Engineer: The binder is an antibody Fv that covers the N-terminal stretch of its target, neighbouring strands and parts of nearby helices. The target is an acyl-CoA thioesterase from Pseudomonadota.

Target sequence: MNIETVHHKFELDITIQPGDIDQLGHVNNIVYLRWVQEAAIAHWSVLATEREKQRYLWVVAKHEIEYKRPAFTKDEVIAVTWVGKAVHRTFERHTELLRKSDGKVLAKALTLWCPIDAKTMQPTDVDEAIHARFSTQ

Starting Fv: VH: QVQLVQSGAEVKKPGASVKVSCKASGYYLKYSNIQWVRQAPGQGLEWMGEISLEDGKTEYTENFKDRVTMTRDTSTSTVYMELSSLRSEDTAVYYCARGGLPGSRSKSGFVWGQGTLVTVSS VL: DIQMTQSPSSLSASVGDRVTITCGASENVDIFLNWYQQKPGKAPKLLIYGASNLRDGVPSRFSGSGSGTDFTLTISSLQPEDFATYYCQNYFIYPLTFGQGTKVEIK

Predicted complex (target, then binder):
Amino acid sequence: MNIETVHHKFELDITIQPGDIDQLGHVNNIVYLRWVQEAAIAHWSVLATEREKQRYLWVVAKHEIEYKRPAFTKDEVIAVTWVGKAVHRTFERHTELLRKSDGKVLAKALTLWCPIDAKTMQPTDVDEAIHARFSTQ
Amino acid sequence: QVQLVQSGAEVKKPGASVKVSCKASGYYLKYSNIQWVRQAPGQGLEWMGEISLEDGKTEYTENFKDRVTMTRDTSTSTVYMELSSLRSEDTAVYYCARGGLPGSRSKSGFVWGQGTLVTVSS
Amino acid sequence: DIQMTQSPSSLSASVGDRVTITCGASENVDIFLNWYQQKPGKAPKLLIYGASNLRDGVPSRFSGSGSGTDFTLTISSLQPEDFATYYCQNYFIYPLTFGQGTKVEIK
């Protein structure tokens, strides 16, 4: 029998801060990227053991982000993030930023994360448990 | 806030079917997974299965796979659990629950419906 | 199917006591272990997710630990509102089975 593991996407509530709003009255586009990274970091923080957090550092090799809709001070935002492909030393992380009130997509991102061994500061493979824990593909 | 509101209590005879609804309210539902869990009087929690609102894929426990069908209606944000060939031992409270991986600051994960009592009696 | 075995099945304790409940999995569930509290007539309520992460709004006297097959829920100083039944759940491999429950009664 094939083992079927849960394939859950990680969710993070986002609070818009006054400093996130630009002169045009909406969330600055750079803030969307901060939220994308915060969601990834939160996902790792919740699921990684203390040993794994001490062993692995993560660097971003690439962000691709598509801005779909503006967000405003009164909006409530949720980040939904998951790892699609995780092959070799590249983790393809998908993130969607959604407005809670209507479920509309504010932005979509693909981020390439690469694991670094904290002692050597060199690219590394991760334990199989990490692949199983994070990858949905 | 995400809330799960279930249909009302039902009384059924052995051999009948019951279909319990679970309506999610809250505007973000695209990636929700909904579990169904039952609890017979005085007993523990029994996991029955899960359905994805994203693609409708289901997972059922072996005990129920031949009698349970879980479906979704994305237009109404509602999932359904239908249990057929009811027996007296199927008398229980049936809960739906939103799954997913909660963030430390997410308020929408792991929300439970209020429960639906299904009584099966001759 | 993964069997989840809780110990003890029930206990009585006084306000202020330290309470420990264990949950053993028949197979490795990594860290994907949830703890729930259920009071009579109510739906279960998530306390701990991912073995050790406290859900927002849950008092800090609750804590969880463990990985693999052996897990523990601890209440450091039992309060009157903590009388309830507690369940662990495998949240790793389908089916997502529950432990049989631990009833905590306040003396």

How do they meet?

Analyst: All structures and binding effects here come from computer modelling, not measurement. Numbering runs sequentially along each chain, without an antibody scheme. Light-chain CDR-L3 follows target I3 to H8, while CDR-L1 meets the target helices at L47 and R133. Heavy-chain CDR-H3 lies along the target strand around E11, and CDR-H1 covers target V80, W82 and E96. This design is the first incumbent, the one each mutant has to beat until it is replaced.

Engineer: What does light-chain D30→W do in CDR-L1?

Analyst: Predicted binding is weaker. The aspartate forms a salt bridge with target R133, whereas tryptophan rests against target A129. Losing the charge pair probably costs more than new heavy-chain contacts with target H8 return.

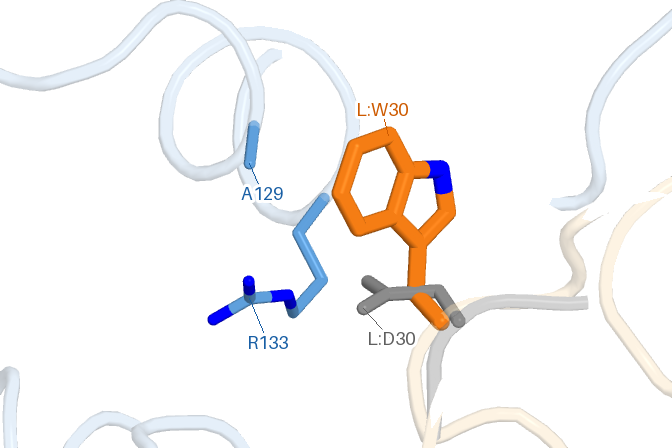
Light-chain D30→W beside target A129 and R133, with the old side chain gray, the new one orange and target residues blue. Here and below, any dashes link polar atoms that lie close in one sampled model; the text goes by what most predictions agree on, which may be fewer bonds.

Engineer: And heavy-chain S106→K in CDR-H3?

Analyst: Predicted affinity is about the same. Serine sits against target E11, while lysine only grazes target D13 and T15, forming no salt bridge. Heavy-chain S104 gains a hydrogen bond and S108 loses one, which may even out. The incumbent stays.

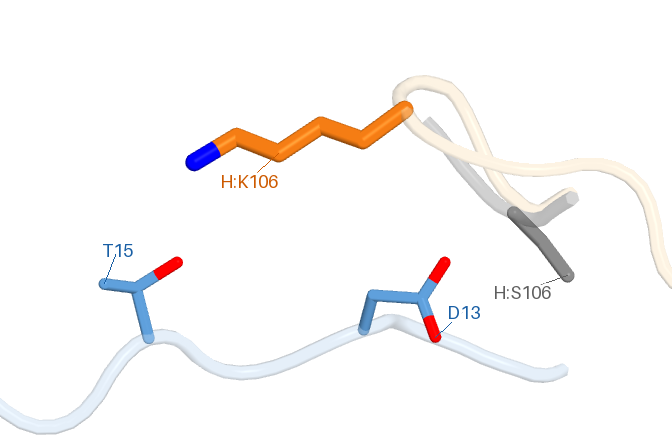
Heavy-chain S106→K near target D13 and T15, with the old binder laid onto the new pose.

Engineer: What about light-chain I31→F/Y94→V, in CDR-L1 and CDR-L3?

Analyst: The modelled interface deteriorates sharply. Position 31 trades target L47 and R133 for T49. Valine keeps neither the tyrosine's packing along target E4, T5 and V6 nor its backbone hydrogen bond with E4. Either replacement could be responsible, or both.

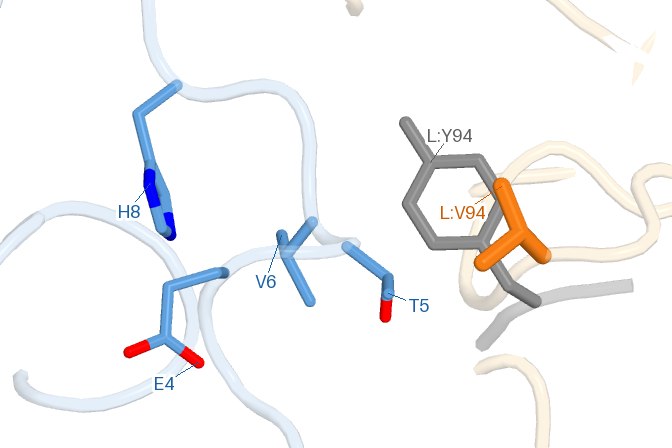
Light-chain Y94→V with target E4, T5, V6 and H8.

Engineer: How does light-chain L96→K fare in CDR-L3?

Analyst: Predicted binding hardly changes, so leucine stays. Both side chains lie against target V6, and the hydrocarbon stem of lysine plausibly stands in for leucine.

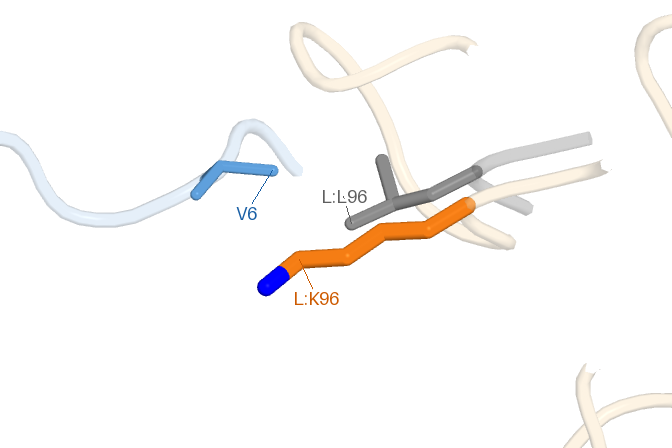
Light-chain L96→K beside target V6.

Engineer: What happens with light-chain Y49→N in the framework?

Analyst: Predicted affinity holds level, and the incumbent remains. Target V46 loses both the tyrosine's packing and a hydrogen bond from light-chain N53, while heavy-chain N33 picks up target H8. Either the V46 patch contributes little or the gain offsets it.

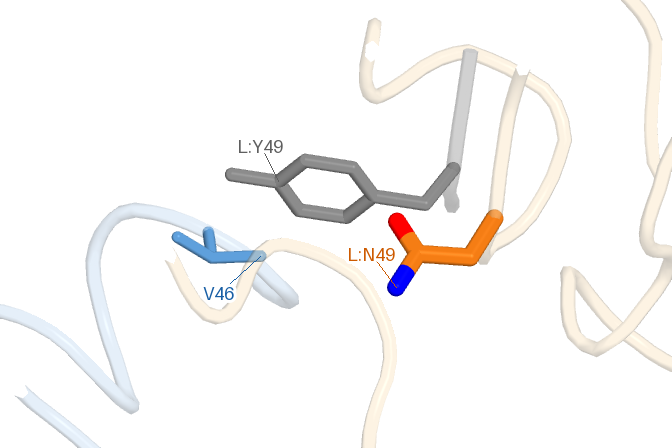
Light-chain Y49→N beside target V46.

Engineer: And light-chain F92→L in CDR-L3?

Analyst: Predicted binding is stronger, and this mutant becomes the incumbent. Like phenylalanine, leucine rests on target T5 and shares a backbone hydrogen bond with target V6. The unchanged contacts do not explain the gain.

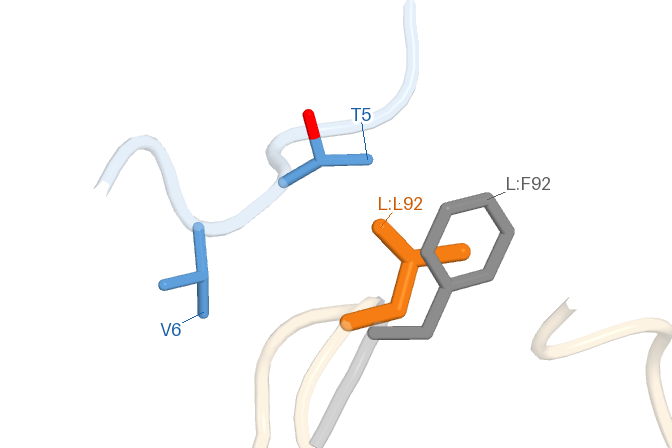
Light-chain F92→L with target T5 and V6.

Engineer: What does heavy-chain P102→R do in CDR-H3?

Analyst: The modelled interface is no better or worse, so proline stays. Proline only skims target F10 and E11, whereas arginine lies against E11 and forms a salt bridge with it. Heavy-chain S108 loses its hydrogen bond to the same glutamate, perhaps cancelling the benefit.

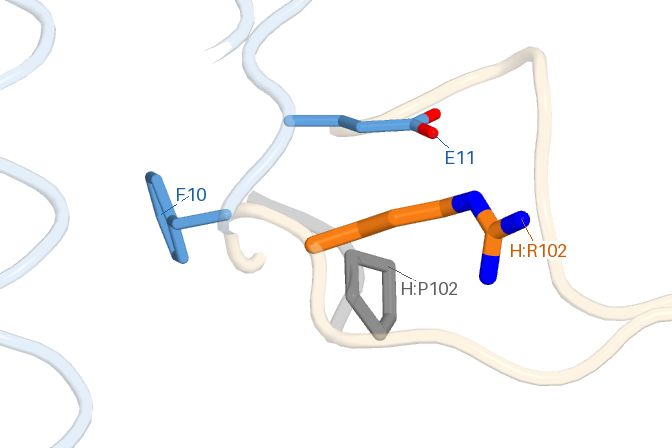
Heavy-chain P102→R with target F10 and E11.

Engineer: How about heavy-chain Y28→H/light-chain Y91→F, in CDR-H1 and CDR-L3?

Analyst: Predicted affinity is essentially unchanged, and the pair is not kept. Histidine settles against target D102 and G103, which the tyrosine scarcely reaches. Light-chain F91 preserves aromatic packing on target H8 and adds a hydrogen bond from its backbone, without evident net benefit.

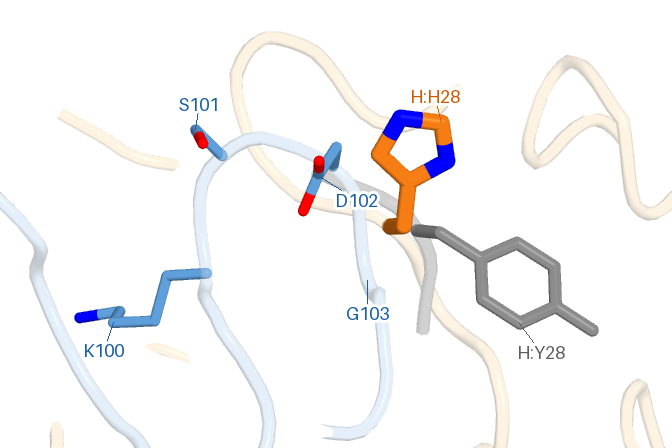
Heavy-chain Y28→H with target K100, S101, D102 and G103.

Engineer: And heavy-chain Y28→H alone?

Analyst: Again predicted binding is similar, and the incumbent stands. Here histidine merely brushes target K100, D102 and G103. Neither ring engages that loop firmly, which suggests a peripheral position.

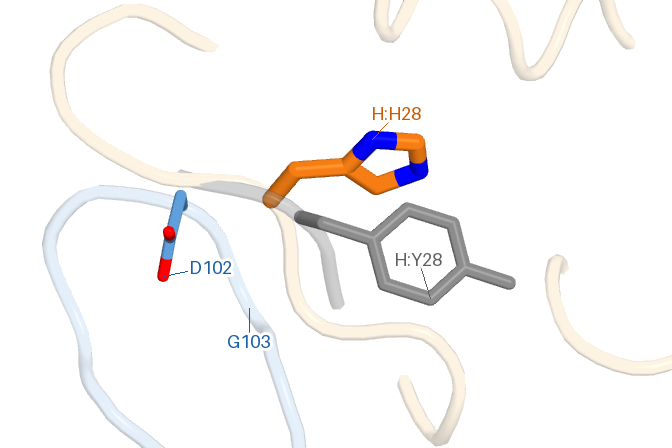
Heavy-chain Y28→H near target D102 and G103.

Engineer: What comes of heavy-chain L101→P in CDR-H3?

Analyst: Predicted affinity falls. Leucine contacts target H8, F10 and L47, and its backbone pairs with that of target E11. Proline touches target K9 and F10 but gives up that hydrogen bond. Its lack of a backbone NH and its shorter reach are likely causes in this loop.

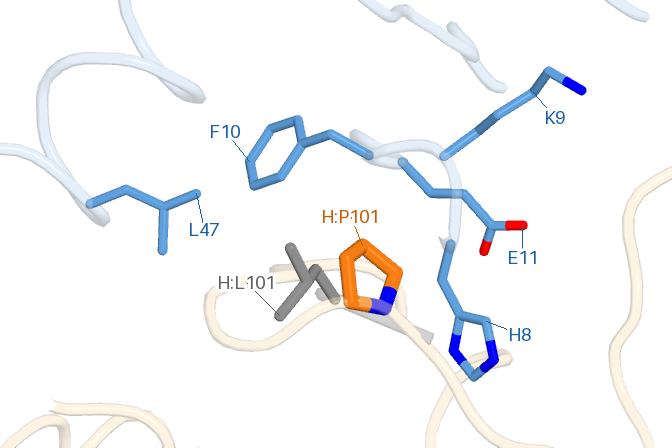
Heavy-chain L101→P with target H8, K9, F10, E11 and L47.

Engineer: What about heavy-chain P102→L/light-chain Y91→F?

Analyst: The modelled interface improves, and both replacements join the incumbent. Heavy-chain L102 nestles against target H8 and makes a backbone hydrogen bond with target K9, plausibly using the NH that proline lacks. Heavy-chain L101 and G103 lose their backbone bonds with target E11, while S106 gains a hydrogen bond to it. Light-chain F91 again bonds to target H8 through its backbone. Its earlier neutral pairing points toward leucine as the source of the gain, but no mutant isolates that.

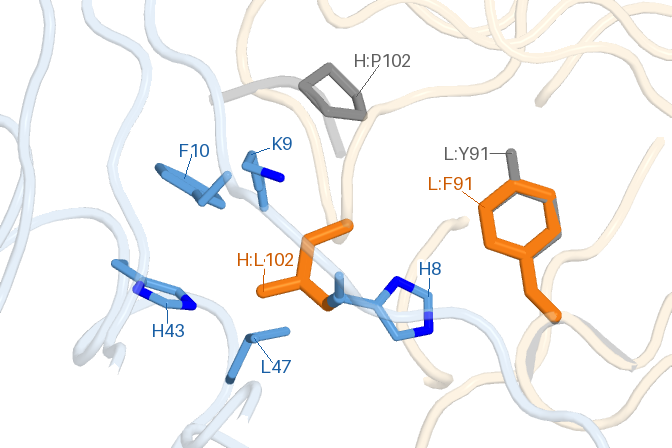
Heavy-chain P102→L/light-chain Y91→F near target H8, K9, F10 and L47, with the old binder laid onto the new pose.

Engineer: How does light-chain I31→Y fare in CDR-L1?

Analyst: It makes predicted binding weaker. Tyrosine keeps the isoleucine's contact with target R133 and adds target T49, so the contacts offer no clear reason. The earlier mutant with phenylalanine here also loses ground, hinting that rings fit poorly, though it carries another replacement.

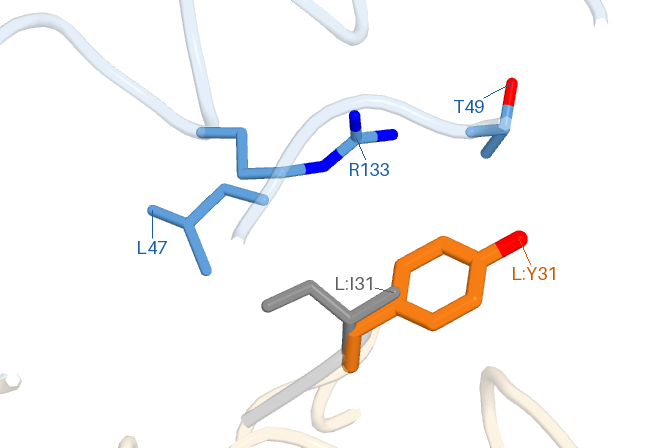
Light-chain I31→Y with target L47, T49 and R133.

Engineer: What does heavy-chain L101→P do in the present incumbent?

Analyst: This time predicted affinity rises, and the replacement is carried forward. Proline retains the leucine's packing on target K9, F10 and E11, though not V80. Position 101 now has no backbone bond to lose, and in the mutant heavy-chain L102 pairs with the backbones of target K9 and E11 and reaches L47. Proline may stiffen the loop in a shape that suits its new neighbour, which would explain why the same replacement has opposite outcomes.

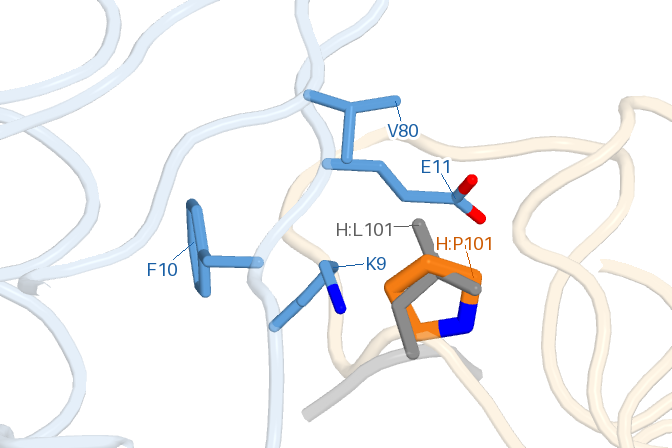
Heavy-chain L101→P with target K9, F10, E11 and V80.

Engineer: And heavy-chain P101→L/L102→R?

Analyst: Predicted binding is much weaker. Arginine forms salt bridges with target E11 and D13, but position 102 surrenders its packing on target H8 and L47 and its backbone bonds with K9 and E11. Heavy-chain L101 and G103 resume their old pairing with target E11. The new charge pairs seem a poor substitute for the proline-leucine arrangement.

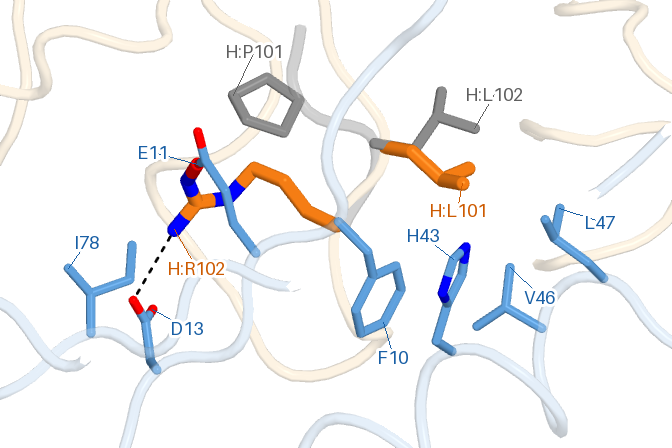
Heavy-chain P101→L/L102→R with target F10, E11, D13 and L47.

Engineer: What happens with heavy-chain P101→E?

Analyst: The modelled interface deteriorates. Glutamate contacts target L47 instead of K9, F10 and E11, and heavy-chain L102 loses its backbone bond with target E11. Greater flexibility, or a negative charge near an acidic strand, may disturb the pairing.

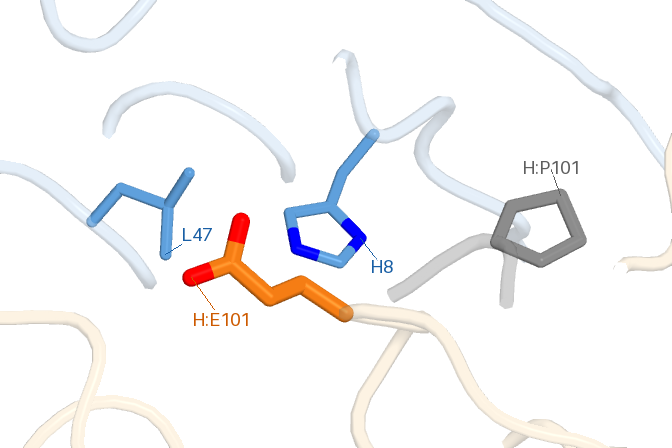
Heavy-chain P101→E near target H8 and L47, with the old binder laid onto the new pose.

Engineer: How about heavy-chain R105→L/light-chain F91→M, in CDR-H3 and CDR-L3?

Analyst: Predicted affinity falls with this pair. Leucine lies against target F10, L12 and V46, where arginine only skirts L12 and D13. However, methionine loses the ring's packing on target H8 while keeping the backbone bond, and heavy-chain L102 loses its bond with target E11. These losses may outweigh the added hydrophobic contact, but neither replacement can be blamed alone.

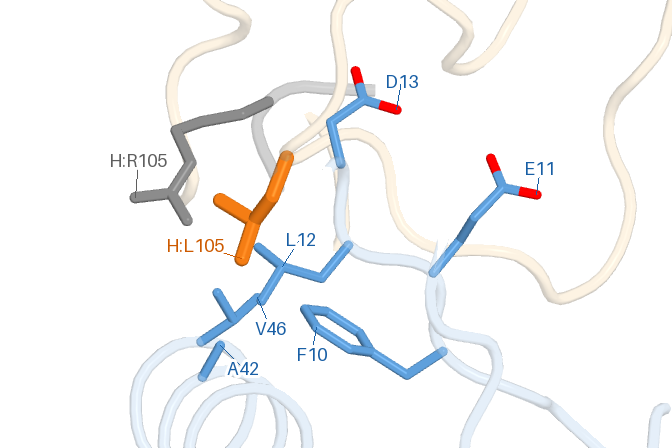
Heavy-chain R105→L with target F10, L12, D13 and V46.

Engineer: And heavy-chain S106→L?

Analyst: Predicted binding is far weaker. Serine touches target E11 and hydrogen-bonds to it, whereas the mutant cannot be placed reliably, so its contacts are unknown. Lysine is tolerated here in the starting design, where that bond is absent, so the rearranged loop may have come to depend on a small polar residue.

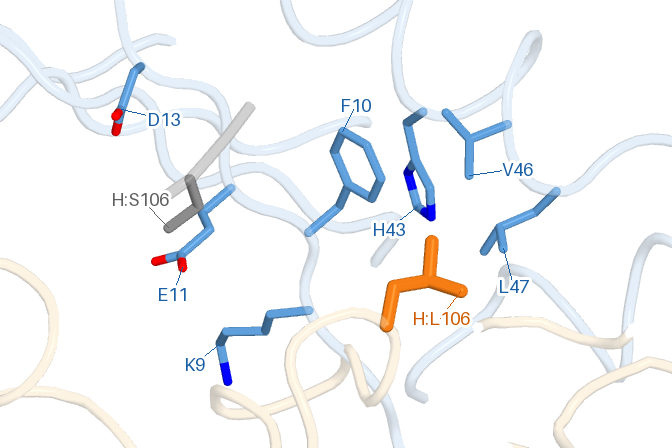
Heavy-chain S106→L near target F10, E11 and D13, with the mutant laid onto the earlier design's pose.

Engineer: Which design comes out best overall?

Analyst: The incumbent with heavy-chain L101→P/P102→L and light-chain Y91→F/F92→L. Its predicted binding is far stronger than at the start, and its interface is modelled with confidence.

Final Fv: VH: QVQLVQSGAEVKKPGASVKVSCKASGYYLKYSNIQWVRQAPGQGLEWMGEISLEDGKTEYTENFKDRVTMTRDTSTSTVYMELSSLRSEDTAVYYCARGGPLGSRSKSGFVWGQGTLVTVSS VL: DIQMTQSPSSLSASVGDRVTITCGASENVDIFLNWYQQKPGKAPKLLIYGASNLRDGVPSRFSGSGSGTDFTLTISSLQPEDFATYYCQNFLIYPLTFGQGTKVEIK

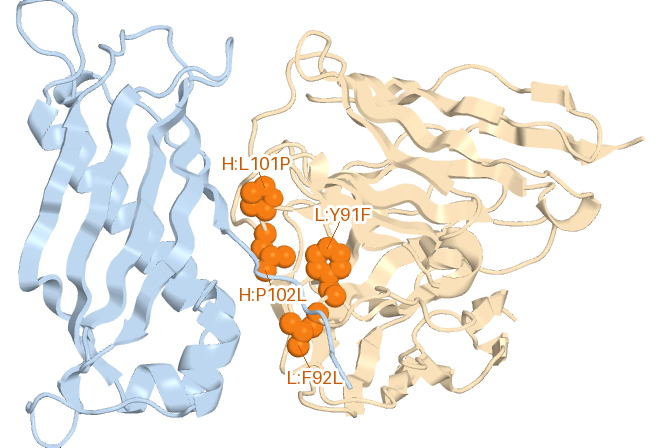
The whole final complex, with the target pale blue, the binder pale orange and side chains that differ from the start as orange spheres.

Engineer: What does this target want from a binder?

Analyst: The predictions favor backbone pairing along target K9 to E11, supplied by leucine at heavy-chain 102 with proline before it, and a small hydrogen-bonding serine at heavy-chain 106. Along the target's N-terminal stretch they favor an aromatic ring at light-chain 91 against target H8, leucine at light-chain 92, and probably light-chain Y94. At target R133 they favor acidic light-chain D30 beside aliphatic I31. Heavy-chain Y31 packing and the salt bridges from heavy-chain K30, E54 and R98 appear in both the starting and final designs, though no mutant tests them.

The predictions argue against large rings at light-chain 30 and 31, glutamate at heavy-chain 101, leucine at heavy-chain 106, and trading backbone pairing for extra salt bridges or hydrophobic contact. They also favor choosing neighbours together, since proline at heavy-chain 101 helps the modelled interface beside leucine and harms it beside another proline.